The starting design is an antibody Fv modelled against a largely helical face of a bacterial protein, the restriction system protein Mrr-like N-terminal domain-containing protein.

Target: MNRNDLPNILYDTLDQLGGKADIVSVCKYIWEHYQTQLEHSENLFYTWQYDIRWAATELRKLGKMESAKVSSRGIWKINNRS

Starting design: VH: QVQLQESGPGLVKPSETLSLTCTVSGFSVSSYNLHWVRQAPGKGLEWLGVIDFTGATYYNTPFTSRLTISVDTSKNQFSLKLSSVTAADTAVYYCARSEGLSGFHWGQGTLVTVSS VL: EIVLTQSPDFQSVTPKEKVTITCRASQSFDEALHWYQQKPDQSPKLLIKHDTILESGIPSRFSGSGSGTDFTLTINSLEAEDAATYYCQQMFSLPLTFGQGTKLEIK

All structures and binding outcomes here are computed predictions, not measurements. HC and LC mark the binder's heavy and light chains, each numbered sequentially rather than by an antibody scheme.

HC N33 and D52 hydrogen-bond to target Q49, while HC F53 lies against target W31, W48 and Q49. Target R53 takes hydrogen bonds from the backbones of HC L101, LC E31 and LC M91. LC E31 also forms a salt bridge with target R60, and LC L94 and L96 flank target Y50. Each trial modifies the parent, meaning the best design so far.

## Trial 1: HC D52I + HC S102R

If these swaps are made, the binder is predicted to bind far worse, and no reliable pose emerges. Isoleucine cannot keep the aspartate's hydrogen bond to target Q49, while arginine adds bulk and charge where serine had no steady contact. Either could be responsible.

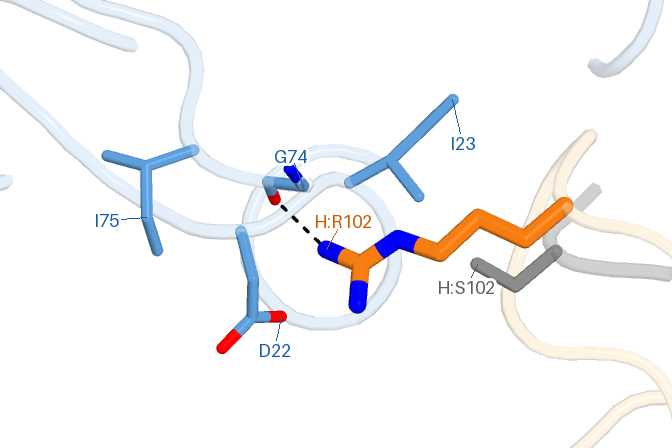
HC S102R near target D22, I23, G74 and I75, with the old side chain gray, the new one orange and target residues blue. Here and below, any dashes link polar atoms that lie close in one sampled model; the discussion ignores those that don't recur across predictions.

## Trial 2: HC D52K

Against the parent, HC D52K loses heavily on predicted affinity. The variant cannot be placed with confidence, but this lone swap suggests that a long, positive side chain fits poorly where aspartate bonded to target Q49.

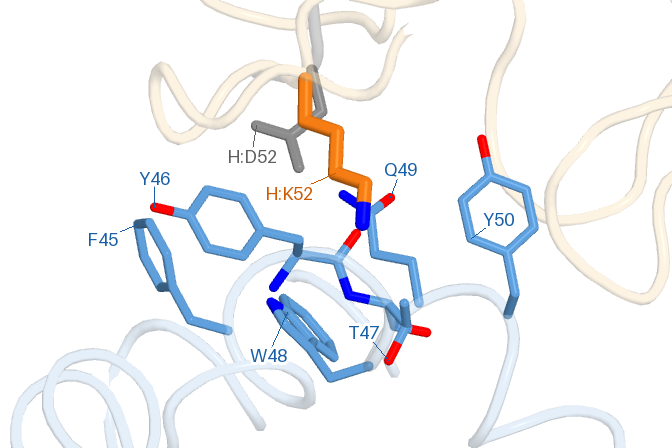
HC D52K laid onto the parent's pose, beside target F45 through Y50.

## Trial 3: LC F92L + LC L96F

What this pair does is sharply reduce predicted binding. In the parent, LC F92 covers target R53 and W54, and LC L96 meets target Y50. The new pose is uncertain; removing one ring may cost packing, while adding another may cause crowding.

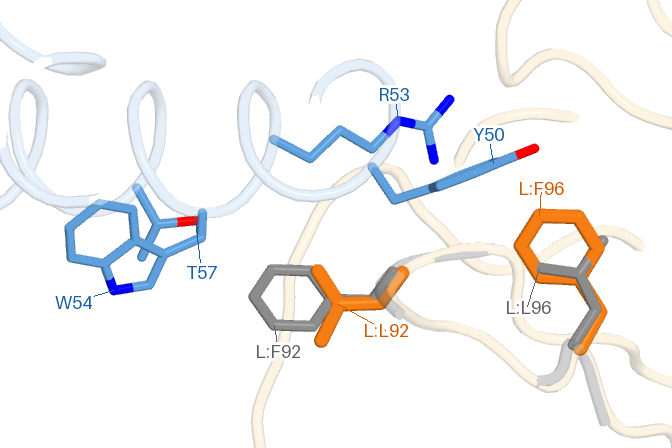
LC F92L + LC L96F with target Y50, R53, W54 and T57.

## Trial 4: LC A32R + LC L94R

For these swaps versus the parent, the prediction reads: worse. The alanine touched target R53 and the leucine touched target T47 and Y50. No dependable pose results, though added positive charge near the target's arginine is plausibly unfavorable.

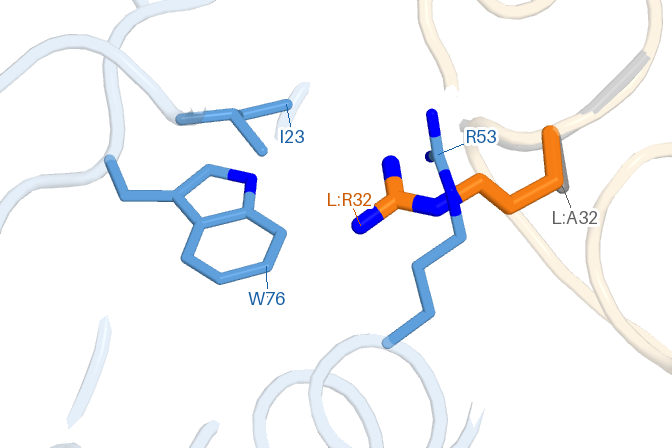
LC A32R laid onto the parent's pose, near target I23, R53 and W76.

## Trial 5: HC D52S + HC T57P

With these swaps, the binder is expected to hold the target more firmly. Serine keeps the hydrogen bond to target Q49, so that bond needs no negative charge. Proline rests against target Y46, which threonine only grazed. Elsewhere, LC D51 gains a salt bridge with target R73, and LC E31 bonds to the backbone of target G74. Neither swap can be credited alone, and both carry forward.

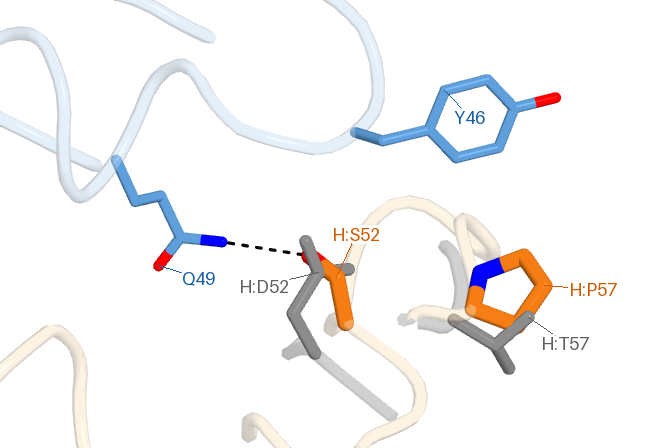
HC D52S + HC T57P with target Y46 and Q49.

## Trial 6: LC I53T

If LC I53T is made, predicted binding stays about the same. The smaller threonine gives up most of isoleucine's contact with target R73, suggesting that this packing contributes little. The parent keeps isoleucine.

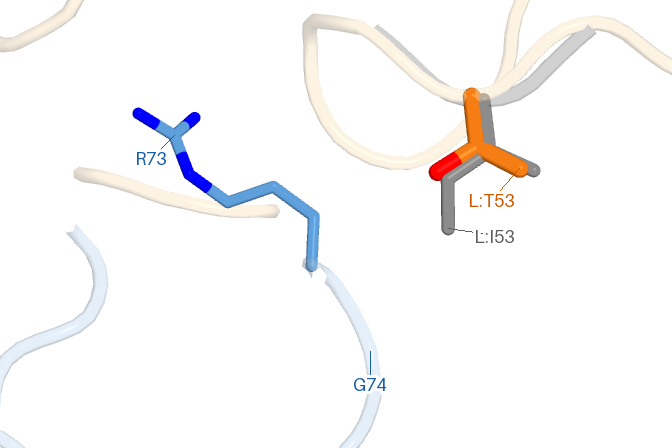
LC I53T beside target R73 and G74.

## Trial 7: HC T54F + HC Y58Q

Against the parent, this variant loses on computed affinity. Phenylalanine extends threonine's contact with target W31 to F45 and W48, and glutamine sits closer to target Y46. However, HC S52 loses its bond to target Q49, HC P57 leaves target Y46, and LC L94 leaves target T47. These losses may outweigh the local gains.

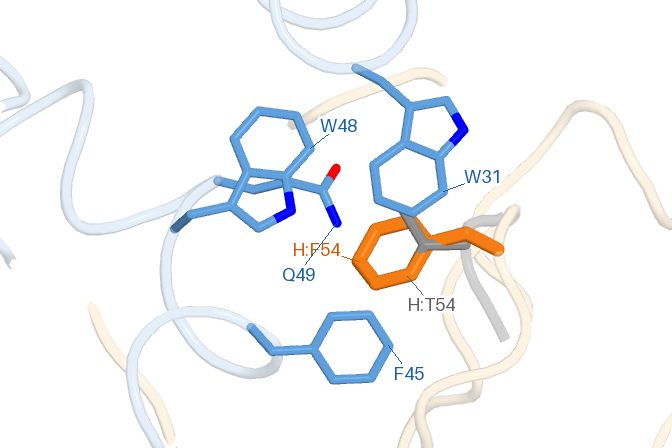
HC T54F among target W31, F45, W48 and Q49.

## Trial 8: HC F53T + HC P57F

The effect of these swaps is a steep fall in predicted binding, with no trustworthy pose. Threonine removes the ring that met target W31, W48 and Q49. Replacing the proline beside target Y46 may also reshape the loop.

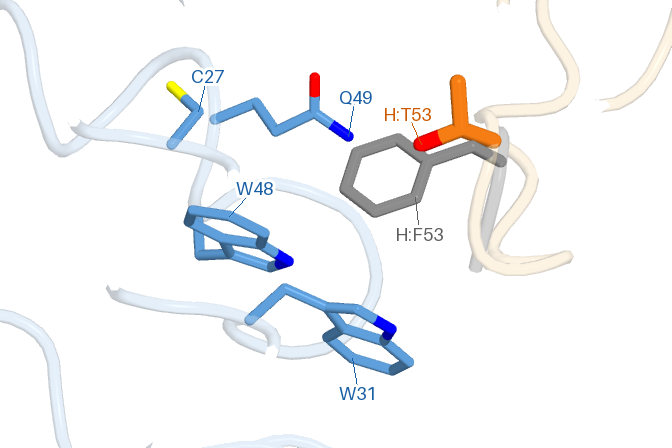
HC F53T near target C27, W31, W48 and Q49.

## Trial 9: HC F53S

For HC F53S versus the parent, the computed verdict is far worse. Again the pose is unresolved, but now the position is isolated. A small polar side chain probably cannot replace the broad nonpolar surface that phenylalanine offers target W31 and W48.

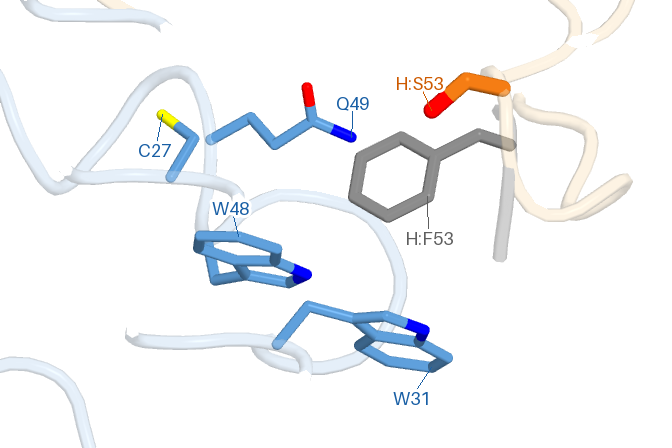
HC F53S near target C27, W31, W48 and Q49.

## Trial 10: HC L101G

With HC L101G, the modelled binder holds the target more firmly. Leucine's packing against target Q49, Y50 and R53 disappears, yet the backbone hydrogen bond to R53 survives, and HC G100 adds another. Meanwhile, target R53 loses its packing with LC A32 and its bond to LC M91. Glycine may let the heavy-chain loop settle more comfortably around the arginine. This becomes the parent.

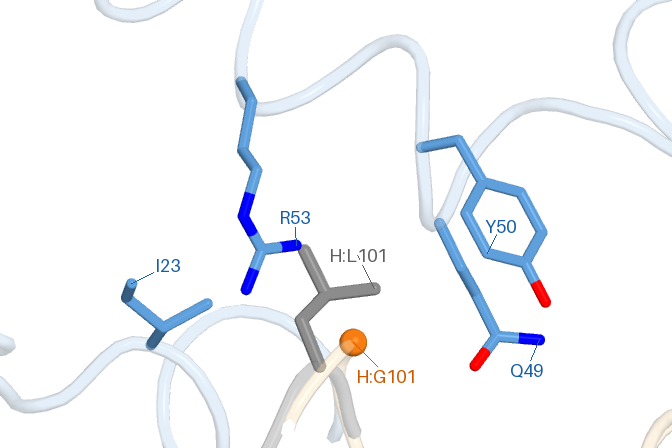
HC L101G with target I23, Q49, Y50 and R53.

## Trial 11: LC F92R + LC L96F

If both swaps are made, binding is expected to be much weaker. No convincing pose emerges. Arginine puts positive charge where a ring lay against target R53 and W54, which may cause repulsion, but extra bulk beside target Y50 could also contribute.

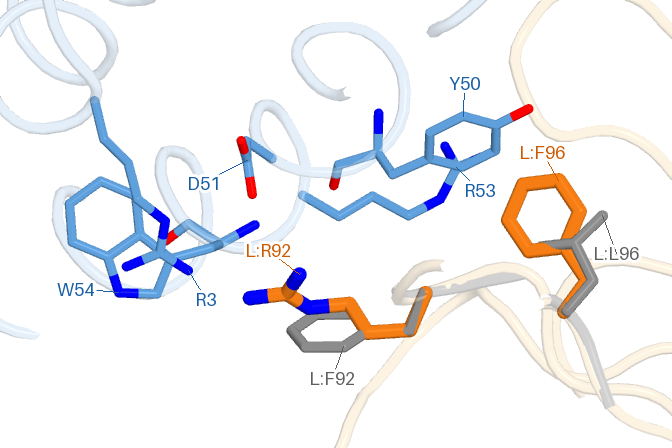
LC F92R + LC L96F laid onto the parent's pose, near target Y50, D51, R53 and W54.

## Trial 12: HC G100A + LC E31D

Against the parent, this pair wins on predicted affinity. Alanine keeps the backbone bond to target R53 and adds packing against target V24 and C27. Aspartate preserves glutamate's salt bridge to target R60 and hydrogen bonds to R53 and W76, while trading contact with target A68 for I23 and W76. Either small adjustment could tighten the fit, and both carry forward.

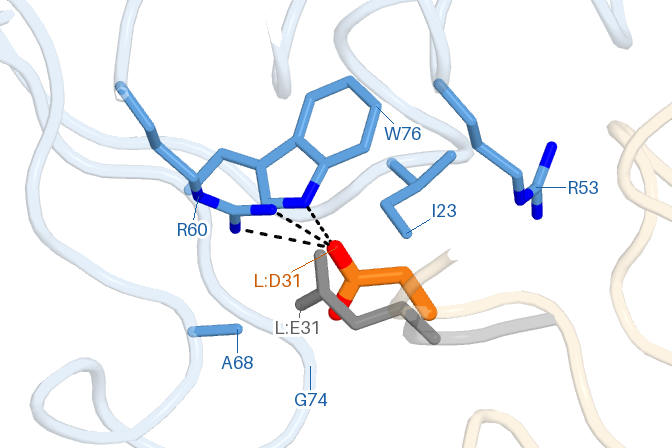
LC E31D among target I23, R53, R60, A68 and W76.

## Trial 13: LC D30E + LC S93L

What these swaps do is greatly weaken modelled binding. Glutamate still meets target A68, and leucine loses only serine's faint contact with target Y50, so local changes hardly explain the drop. A wider shift may: HC E99 loses a salt bridge with target K28, HC A100 leaves target V24, and LC D31 leaves target I23.

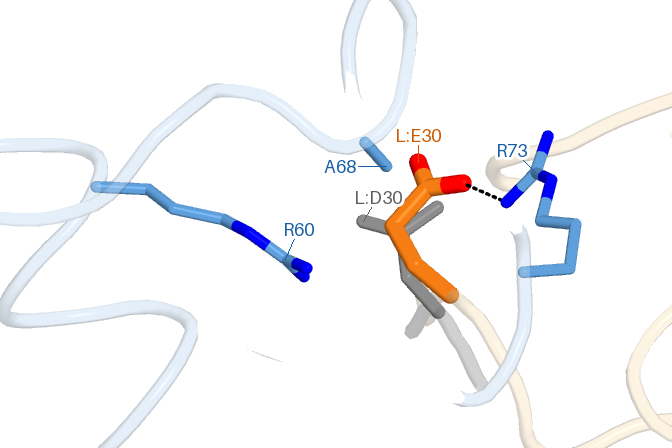
LC D30E near target R60, A68 and R73.

## Trial 14: HC G101L + LC D31E

For these reversions versus the parent, the prediction is far worse. Leucine contacts target I23, Q49, Y50 and R53, while glutamate keeps the polar links but gives up packing against target I23 and W76. HC T54 also leaves target F45. With other contacts gained, the size of the loss is not readily explained; more contact need not mean a better fit.

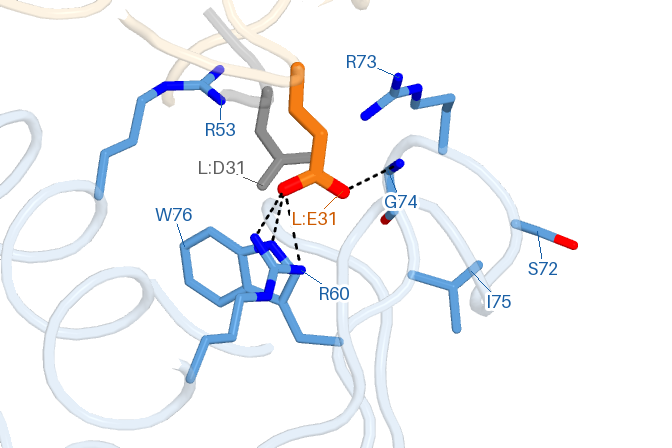
LC D31E with target R53, R60, G74 and W76.

## Trial 15: HC F53I + LC M91I

With these swaps, the predicted hold is much less firm. HC I53 retains target W31 but misses W48 and Q49, although LC I91 gains packing against target R53. Hydrogen bonds from HC S52 to target Q49 and HC A100 to target R53 also vanish. Hydrophobicity without the ring's reach may be insufficient.

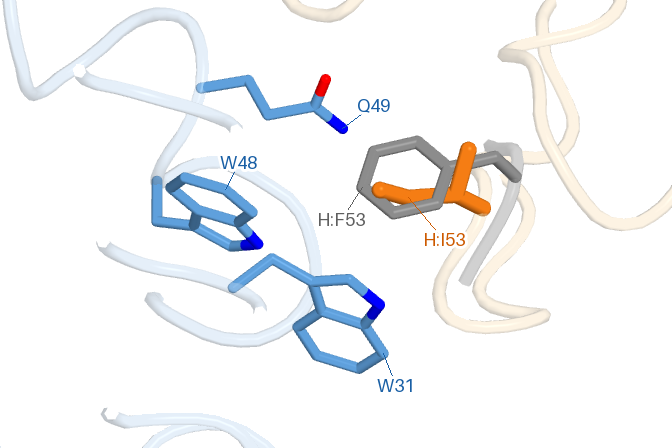
HC F53I beside target W31, W48 and Q49.

## Trial 16: HC F53Y + HC A56Y

If both tyrosines are introduced, computed binding is far worse. HC Y53 keeps target W31 and Q49 but loses W48, while HC Y56 meets target F45 and Y46, as alanine did. An awkwardly placed hydroxyl or excess bulk could be responsible.

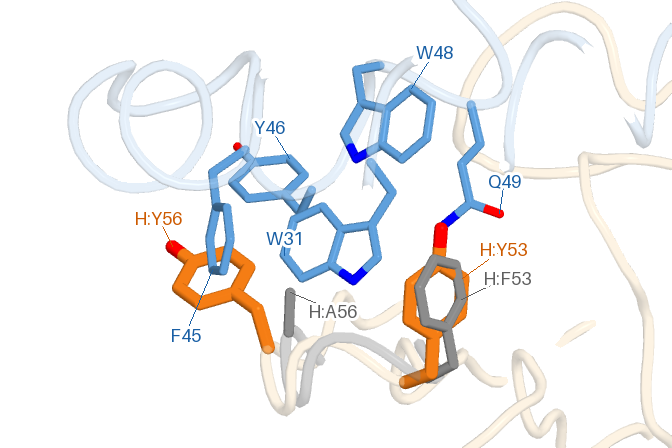
HC F53Y + HC A56Y with target W31, F45, Y46, W48 and Q49.

## Trial 17: HC A56M + LC F92W

The effect of this pair is a large drop in predicted binding, leaving no reliable pose. Both swaps enlarge side chains that already touched the target, alanine at target F45 and Y46 and phenylalanine at target R53 and W54. Crowding at either site is plausible.

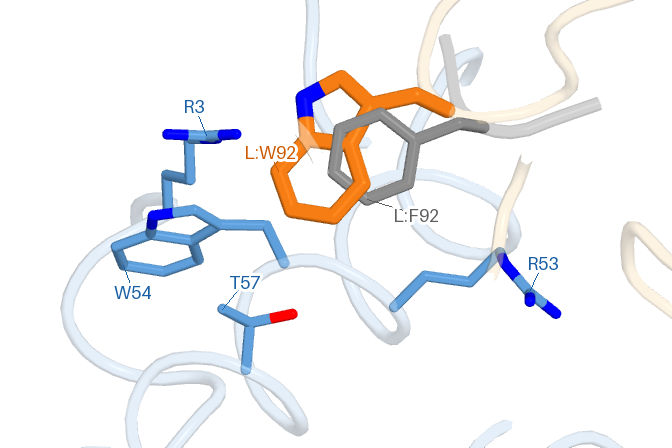
LC F92W near target R3, R53, W54 and T57.

## The final design

The best design comes from trial 12 and is predicted to bind far better than the start. It carries HC D52S + HC T57P + HC G100A + HC L101G + LC E31D.

Final design: VH: QVQLQESGPGLVKPSETLSLTCTVSGFSVSSYNLHWVRQAPGKGLEWLGVISFTGAPYYNTPFTSRLTISVDTSKNQFSLKLSSVTAADTAVYYCARSEAGSGFHWGQGTLVTVSS VL: EIVLTQSPDFQSVTPKEKVTITCRASQSFDDALHWYQQKPDQSPKLLIKHDTILESGIPSRFSGSGSGTDFTLTINSLEAEDAATYYCQQMFSLPLTFGQGTKLEIK

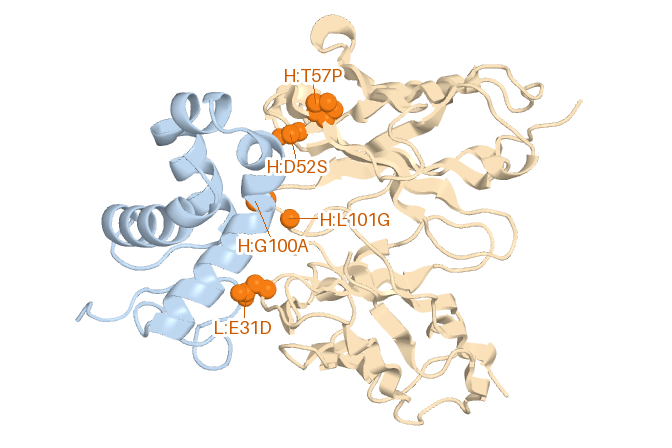
The whole final complex, with the target pale blue, the binder pale orange and side chains that differ from the start as orange spheres.

## What this target wants

The predictions favor phenylalanine at HC 53 against target W31 and W48, with short polar partners for target Q49 at HC 33 and 52. Around target R53, they favor backbone hydrogen bonds from small residues, alanine at HC 100 and glycine at HC 101. A short acidic side chain at LC 31 serves target R60 and W76, and HC E99 pairs with target K28.

They also favor keeping LC F92 against target R53 and W54, leucines at LC 94 and 96 beside target Y50, and a small residue at HC 56, although these positions change only in paired swaps.

The predictions disfavor lysine at HC 52, losing the HC 53 ring and, less certainly, positive charge near target R53 or extra bulk where side chains already fit. Overall, they reward compact side chains that preserve the hydrogen bonds to target Q49 and R53.